# A nanobody against a cyclic nucleotide-binding-like domain

The target was a cyclic nucleotide-binding-like domain from Magnetospirillum gryphiswaldense.

Target sequence: MSVPERKTFTKGSVIFKEGESGREAYLLQKGKVRIFKTVSGKRITIGIVQPGQVFGELALLDNGGRMGAAVVEEDALCLVMSKASIDHMMNEAPAGLATLVHSLLGTMRVMGDELAQSKAELEELRKN

Starting nanobody: EVQLVESGGGLVQAGGSLRLSCVASGINVKSSNQAWYRQPPGNERDWVATIIPGFLWYADSVKGRFTVSRDNAKNTLYLQMNSLEPEDTATYYCWDVVKRIWGQGTLVTVSS

Predicted structure:
Amino acid sequence: MSVPERKTFTKGSVIFKEGESGREAYLLQKGKVRIFKTVSGKRITIGIVQPGQVFGELALLDNGGRMGAAVVEEDALCLVMSKASIDHMMNEAPAGLATLVHSLLGTMRVMGDELAQSKAELEELRKN
Amino acid sequence: EVQLVESGGGLVQAGGSLRLSCVASGINVKSSNQAWYRQPPGNERDWVATIIPGFLWYADSVKGRFTVSRDNAKNTLYLQMNSLEPEDTATYYCWDVVKRIWGQGTLVTVSS
Repeated sequence: MSVPERKTFTKGSVIFKEGESGREAYLLQKGKVRIFKTVSGKRITIGIVQPGQVFGELALLDNGGRMGAAVVEEDALCLVMSKASIDHMMNEAPAGLATLVHSLLGTMRVMGDELAQSKAELEELRKN
Repeated sequence: EVQLVESGGGLVQAGGSLRLSCVASGINVKSSNQAWYRQPPGNERDWVATIIPGFLWYADSVKGRFTVSRDNAKNTLYLQMNSLEPEDTATYYCWDVVKRIWGQGTLVTVSS
């Protein structure tokens, strides 16, 4: 049983949805991926993934849901990072480093939620 | 400025081996996202392999035959190619994913 080492996605594809559990993360090799959260029925962008960046990893590191939805903006080549590989890396890390990583994950989730709420509020004010 | 220079290409018989080098400047290969691509004659560039700290990926067509490694002291990325086949004939390029910089390429010709 093998996990694909790469996946390609066309523009408009949804790689994962907000809140889903995840079994893999991705390294973006080519293309562009948008991360967004839904606030009051609106898609609010909280991040843009550029080539060289990893995304989807938070769900694997803290066993929480996907922080946001990932939608392809430009045809993308993604390299797959399995949960097993990430878990192995974390288990081999010094315990202090793993603690720091988990603390940062918590902060990132809080900041992502606050960013999405603030952007949604700003958009409503601009529309009146 | 970032530069990538490939070398080590040449003519080799099928079944043979060859090692390509990619010398980098302006970046540190130890902590960078580097990839090998190849462009067969008359075709588009195809992904071959990617290396980042802690992770390696290979295309199915080369897995088991090609190995990527780094020499951090020389700031150099290597592609060791074993059990070469005529289908491996291509210009091989080193690619920095983040900076979007290609090397000039090095030609590998595998004769049967």

The site lay mostly on strands, where the target's hydrophobic Leu27, Val54, Leu77, Leu79 and Met81 sat alongside its polar Glu5, Arg6 and Gln29. A loop carrying Pro51 and a helix carrying Ser85 and Met89 completed it. Residues are numbered sequentially along each chain, rather than by an antibody scheme.

All structures and binding outcomes here were computed, and none was measured. Each variant carried mutations in the nanobody and was compared with the incumbent, the best design up to that point.

## Asn33Arg and Trp57Tyr

Asn33 in CDR1 grazed target Leu27, Gln29 and Gly52. Trp57 in CDR2 lay against target Glu5, Leu27, Leu79 and Met81 and hydrogen-bonded to the Val80 backbone. The modelled interface deteriorated sharply, leaving no reliable pose. Tyrosine may have covered the patch less well than the larger indole, although the arginine could also have been responsible.

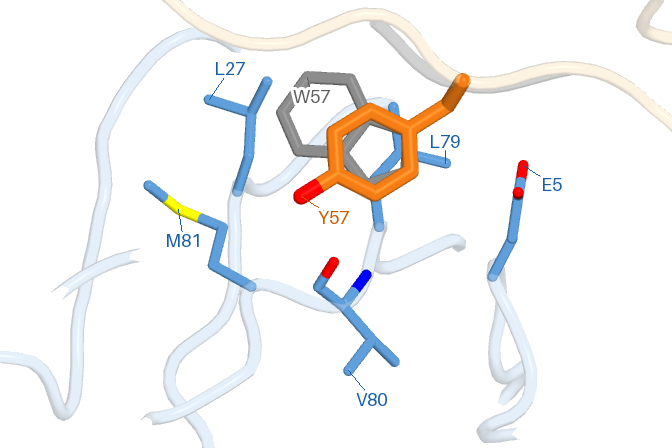
Trp57Tyr overlaid on the earlier pose near target Leu27, Leu79 and Met81, with the old side chain gray, the new one orange and target residues blue. Here and below, any dashes link polar atoms that lie close in one sampled model; the description keeps to bonds found in a majority of the models.

## Phe55Gly, Tyr58Phe and Arg100Thr

In CDR2, Phe55 rested on target Met81 and Met89, and the Tyr58 backbone hydrogen-bonded to target Glu5. Arg100 in CDR3 leaned on target Pro51. This variant ranked far lower and could not be placed with confidence. Glycine's lack of a side chain to cover the methionines was one plausible cause.

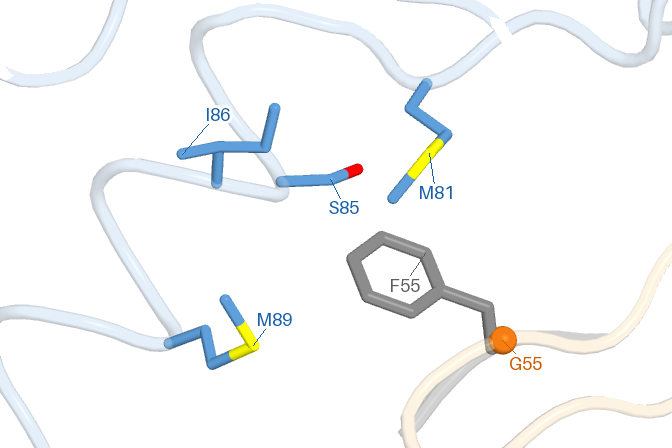
Phe55Gly overlaid on the earlier pose near target Met81 and Met89.

## Pro53Leu

Pro53 in CDR2 had no steady contact with the target. Replacing it was predicted to be strongly deleterious, and no dependable pose emerged. Contacts did not explain this; the rigid proline may have shaped the loop bearing Phe55 and Trp57.

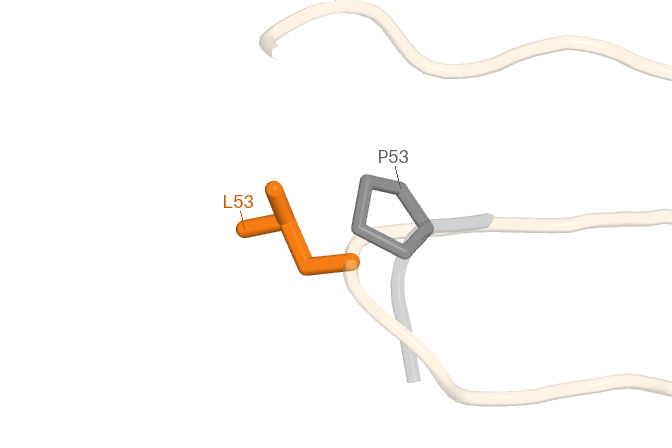
Pro53Leu, with no target residue close enough to draw.

## Asn33Tyr, Val98Ile and Arg100Lys

Asn33 lightly touched target Leu27, Gln29 and Gly52. In CDR3, Val98 brushed target Pro51 and Gly52, while Arg100 rested on Pro51. The combination came out behind in the prediction. Tyr33 settled against target Leu27 and Gly52, and framework Tyr37 gained a hydrogen bond to target Gln29. However, Ile98 only skimmed Gly52 and Lys100 only skimmed Pro51, so looser CDR3 packing may have outweighed the gains.

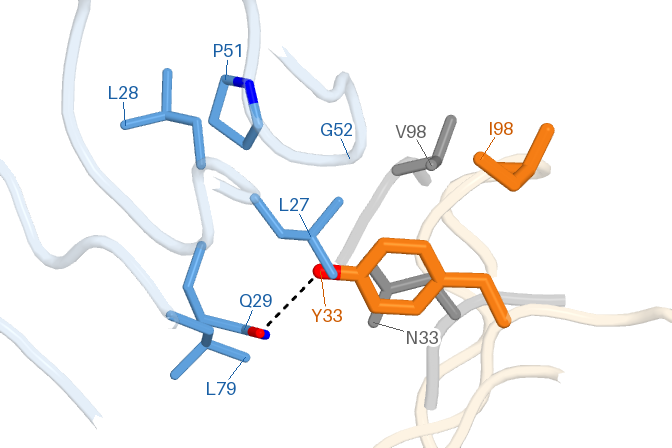
Asn33Tyr and Val98Ile near target Leu27, Pro51 and Gly52.

## Asn33Pro and Leu56Met

Asn33 still grazed target Leu27, Gln29 and Gly52, while Leu56 in CDR2 made no lasting contact. The modelled interface improved, and this variant became the incumbent. Pro33 packed against target Leu27 and Gly52, and Met56 brushed target Glu5. Binder Tyr37 gained its bond to target Gln29, although binder Ile52 loosened from Leu27. A compact nonpolar ring plausibly suited this surface, but neither mutation was tested alone.

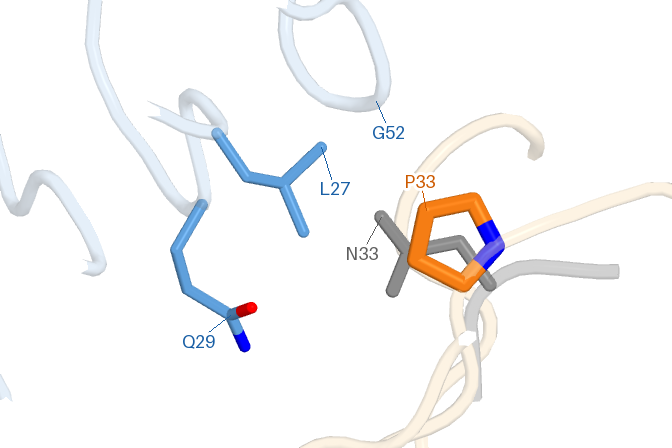
Asn33Pro beside target Leu27, Gln29 and Gly52.

## Ile52Tyr

Ile52 in CDR2 now only just reached target Leu27. With tyrosine there, the nanobody was expected to be a stronger binder, and the mutation was kept. The ring lay across target Leu27, Val54 and Met81, probably filling hydrophobic space that isoleucine had left open. Elsewhere, the binder's Tyr58 backbone regained a bond to target Glu5, while framework Trp47 lost contact with target Leu77.

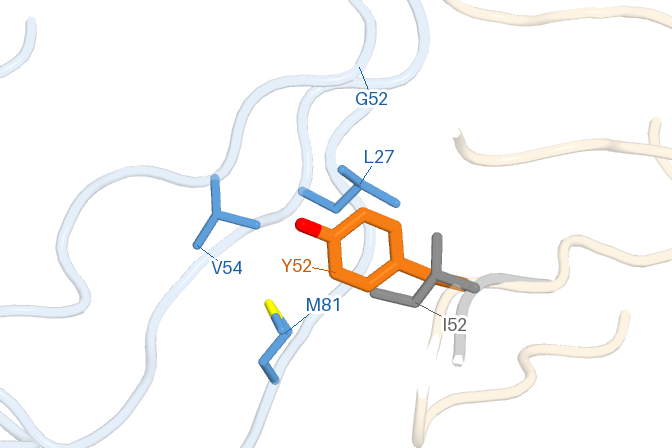
Ile52Tyr beside target Leu27, Val54 and Met81.

## Gln34Ile, Val97Thr and Val98Leu

Gln34 in CDR1 had no stable target contact. In CDR3, Val97 sat against target Gln29 and Pro51, and Val98 brushed Pro51 and Gly52. The variant ranked higher, and all three mutations were carried forward. Thr97 kept valine's contacts, reached target Gly52 and hydrogen-bonded to Gln29, suggesting that a hydroxyl suited the neighboring amide. Leu98 packed against Gly52, while Ile34 stayed clear of the target. Binder Trp47 also came to rest on target Gln29 and Leu77.

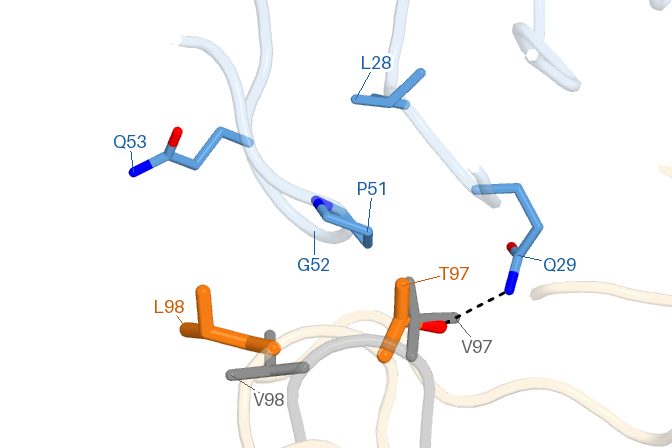
Val97Thr and Val98Leu near target Gln29, Pro51 and Gly52.

## Leu98Ile and Arg100Phe

Leu98 lay against target Gly52, and Arg100 now hydrogen-bonded to the backbone of target Pro51. The pair came out far behind in the prediction, with no trustworthy pose. Isoleucine's earlier branching or phenylalanine's bulky nonpolar ring may have fitted this loop poorly.

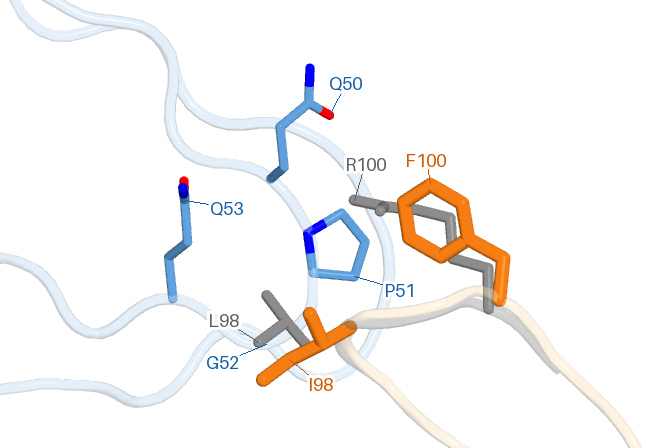
Leu98Ile and Arg100Phe overlaid on the earlier pose near target Pro51 and Gly52.

## Arg100Gln

This mutation changed only Arg100, the hydrogen-bond partner of the target's Pro51 backbone. It was predicted to be neutral, and the incumbent stayed. Gln100 merely brushed Pro51, so neither the bond nor the positive charge appeared essential.

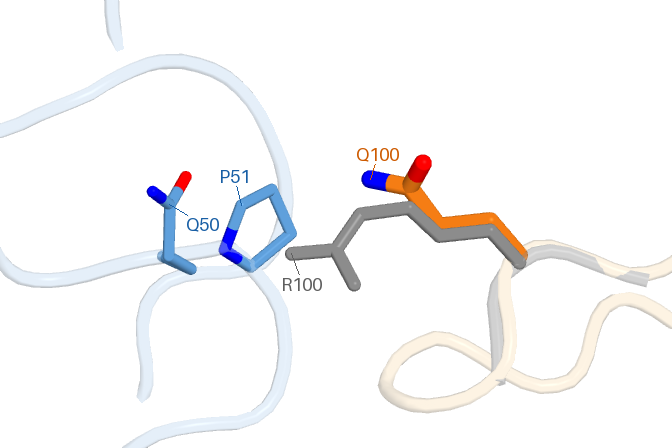
Arg100Gln beside target Gln50 and Pro51.

## Phe55Tyr and Trp95Tyr

Phe55 covered target Met81, Ser85 and Met89, while Trp95 in CDR3 grazed target Gln29. The variant was expected to be a much weaker binder, and its placement was uncertain. A hydroxyl may have been unwelcome among the methionines, or losing Trp95 may have unsettled CDR3.

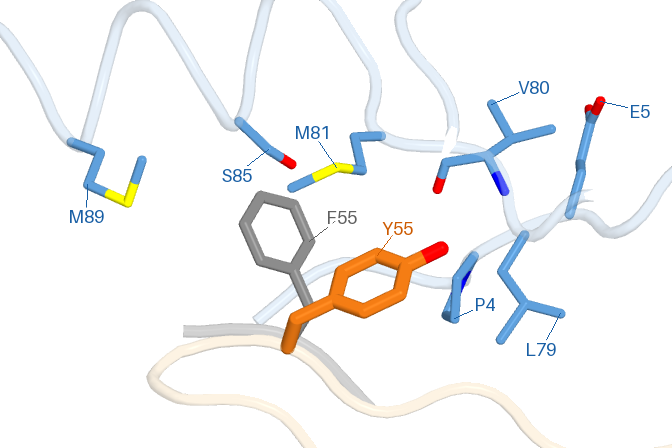
Phe55Tyr overlaid on the earlier pose near target Met81, Ser85 and Met89.

## Tyr52Leu and Ala59Val

Tyr52 spanned target Leu27, Val54 and Met81, and Ala59 in CDR2 lightly touched target Arg6. The modelled interface deteriorated. Leu52 only skimmed Leu27, while Val59 touched Arg6 as lightly as alanine had. The lost ring was the likelier cause, since leucine, like isoleucine before it, failed to span the patch.

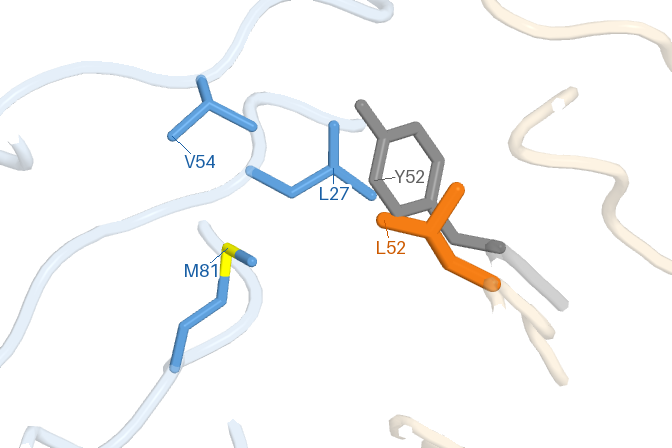
Tyr52Leu near target Leu27, Val54 and Met81.

## Phe55Leu, Met56Phe and Ala59Asp

Phe55 rested on target Met81, Ser85 and Met89, Met56 had no persistent contact, and Ala59 grazed target Arg6. This combination ranked lower. Leu55 held Met81 but lost the helix, and Phe56 brushed target Pro4. Asp59 formed a salt bridge with Arg6, which apparently did not make up for the reduced packing.

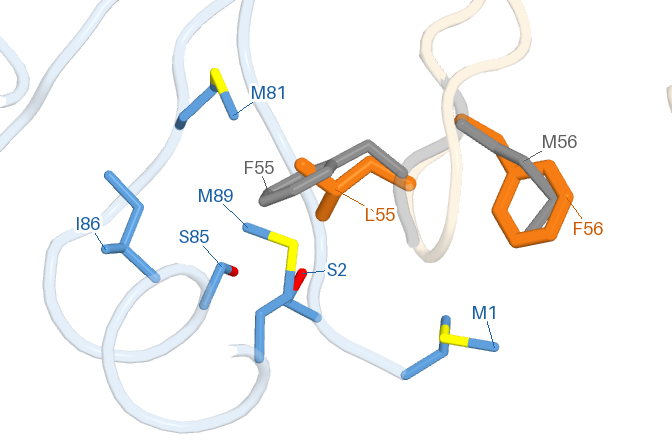
Phe55Leu and Met56Phe with target Met81, Ser85 and Met89.

## Thr50Tyr and Tyr58Lys

Thr50 in CDR2 hydrogen-bonded to target Gln29 and touched Leu79, whereas Tyr58 no longer had a steady contact. The pair was predicted to be highly deleterious and yielded no credible pose. Tyrosine may have been too large for threonine's place, though the lysine's effect could not be separated.

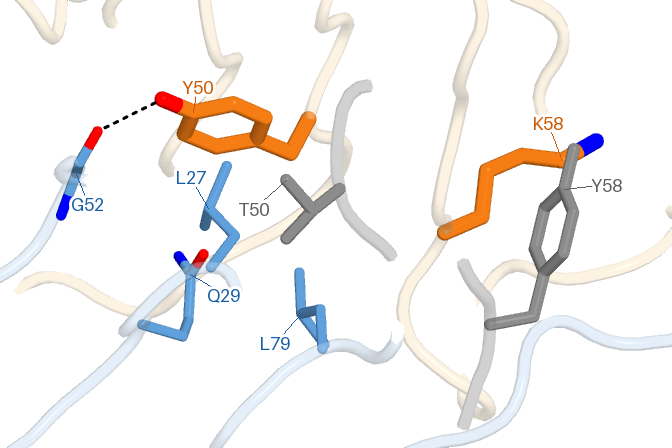
Thr50Tyr and Tyr58Lys overlaid on the earlier pose near target Gln29 and Leu79.

## Phe55Ile and Arg100Tyr

Phe55 lay on target Met81, Ser85 and Met89, and Arg100 bonded to the target's Pro51 backbone. The variant fell far behind in the prediction, without a reliable pose. Isoleucine may have been too short to reach the helix, or an aromatic ring may have been unsuitable at position 100.

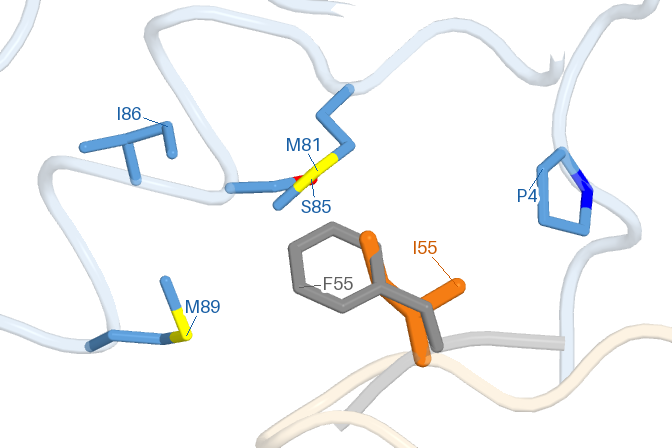
Phe55Ile near target Met81, Ser85 and Met89.

## Thr97Val

Thr97 hydrogen-bonded to target Gln29 and sat against Gln29, Pro51 and Gly52. Restoring valine made the modelled interface deteriorate greatly. Val97 kept the packing but lost the bond, and binder Trp47 came away from target Gln29 and Leu77. Because the two side chains are almost the same shape, this single mutation pointed to the hydroxyl as the important feature.

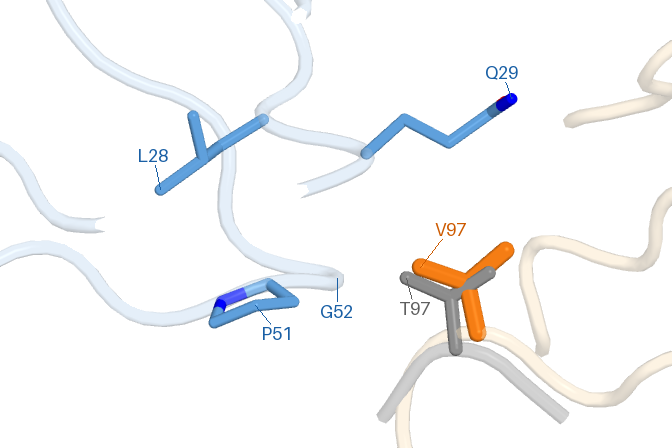
Thr97Val beside target Gln29, Pro51 and Gly52.

## Tyr52Phe, Thr97Ile and Lys99Asn

Tyr52 covered target Leu27, Val54 and Met81, Thr97 bonded to target Gln29, and Lys99 in CDR3 made no steady contact. The variant ranked much lower, and its pose was unresolved. Isoleucine, like valine, lacked the hydroxyl at position 97, which might alone have explained the result.

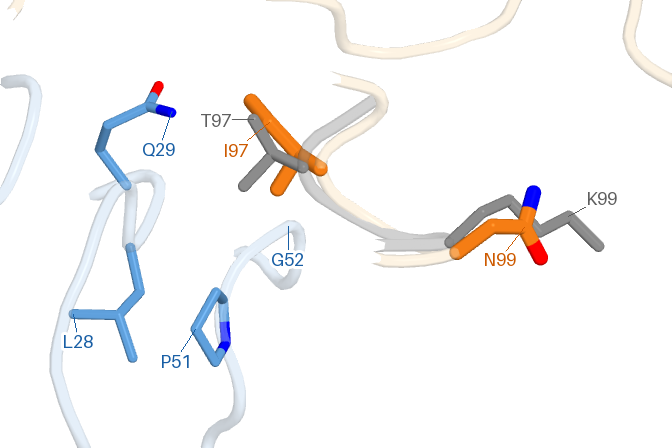
Thr97Ile and Lys99Asn overlaid on the earlier pose near target Gln29 and Pro51.

## Phe55Leu, Trp95Phe and Arg100Glu

Phe55 lay against target Met81, Ser85 and Met89, Trp95 skimmed target Gln29, and Arg100 bonded to the target's Pro51 backbone. These mutations were expected to give a far weaker binder. The nanobody adopted a different pose, with Leu55 grazing target Leu27 and Val54. Phe95 and Glu100 both met target Arg6, the glutamate through a salt bridge. That charge pairing may have encouraged the shift.

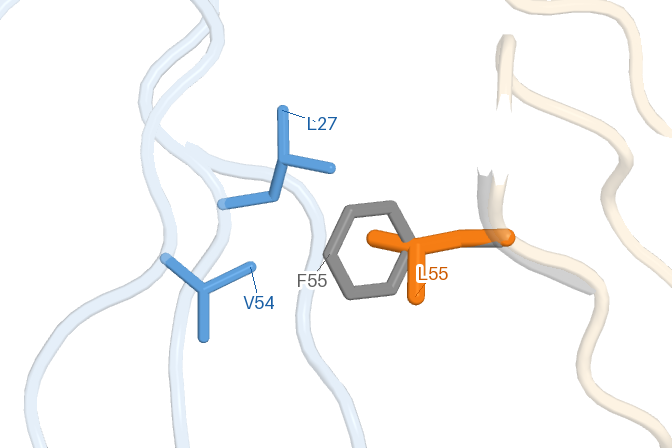
Phe55Leu near target Leu27 and Val54, with the old binder overlaid on the new pose.

## The final design

The best design carried Asn33Pro, Gln34Ile, Ile52Tyr, Leu56Met, Val97Thr and Val98Leu. It ranked far higher than the starting nanobody, and its interface was predicted with confidence.

Final sequence: EVQLVESGGGLVQAGGSLRLSCVASGINVKSSPIAWYRQPPGNERDWVATIYPGFMWYADSVKGRFTVSRDNAKNTLYLQMNSLEPEDTATYYCWDTLKRIWGQGTLVTVSS

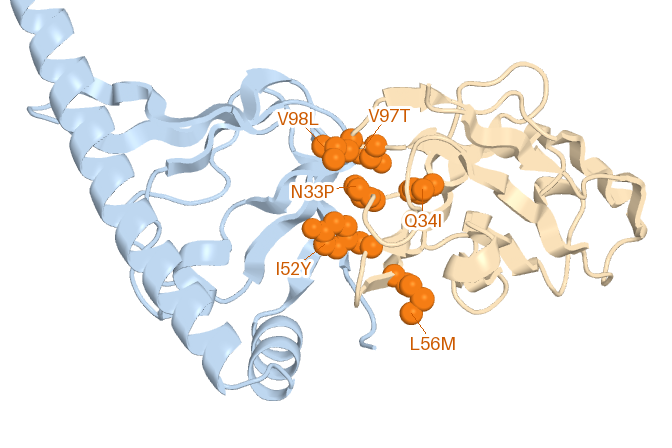
The final complex, with the target pale blue, the binder pale orange and side chains that differ from the start as orange spheres.

## What this target wants from a binder

The predictions favored aromatic cover over the target's hydrophobic surface: binder Tyr52 across Leu27, Val54 and Met81, Phe55 reaching Met89, and Trp57 over Leu27 and Leu79. Framework Trp47 extended this cover to target Leu77. Support for Tyr52 was direct, whereas Phe55 and Trp57 were only replaced alongside other mutations.

Around target Gln29, the models favored hydroxyl groups, above all the binder's Thr97, accompanied by Thr50 and Tyr37. Nonpolar Pro33 and Leu98 fitted against target Gly52, and framework Asp60 paired with target Arg6.

The predictions argued against losing the hydroxyl at binder position 97 or the proline at 53 and, less conclusively, against smaller side chains at 52 or 55 and bulk at 50. Position 100 tolerated glutamine, but aromatic or acidic residues there appeared only in variants that ranked far lower.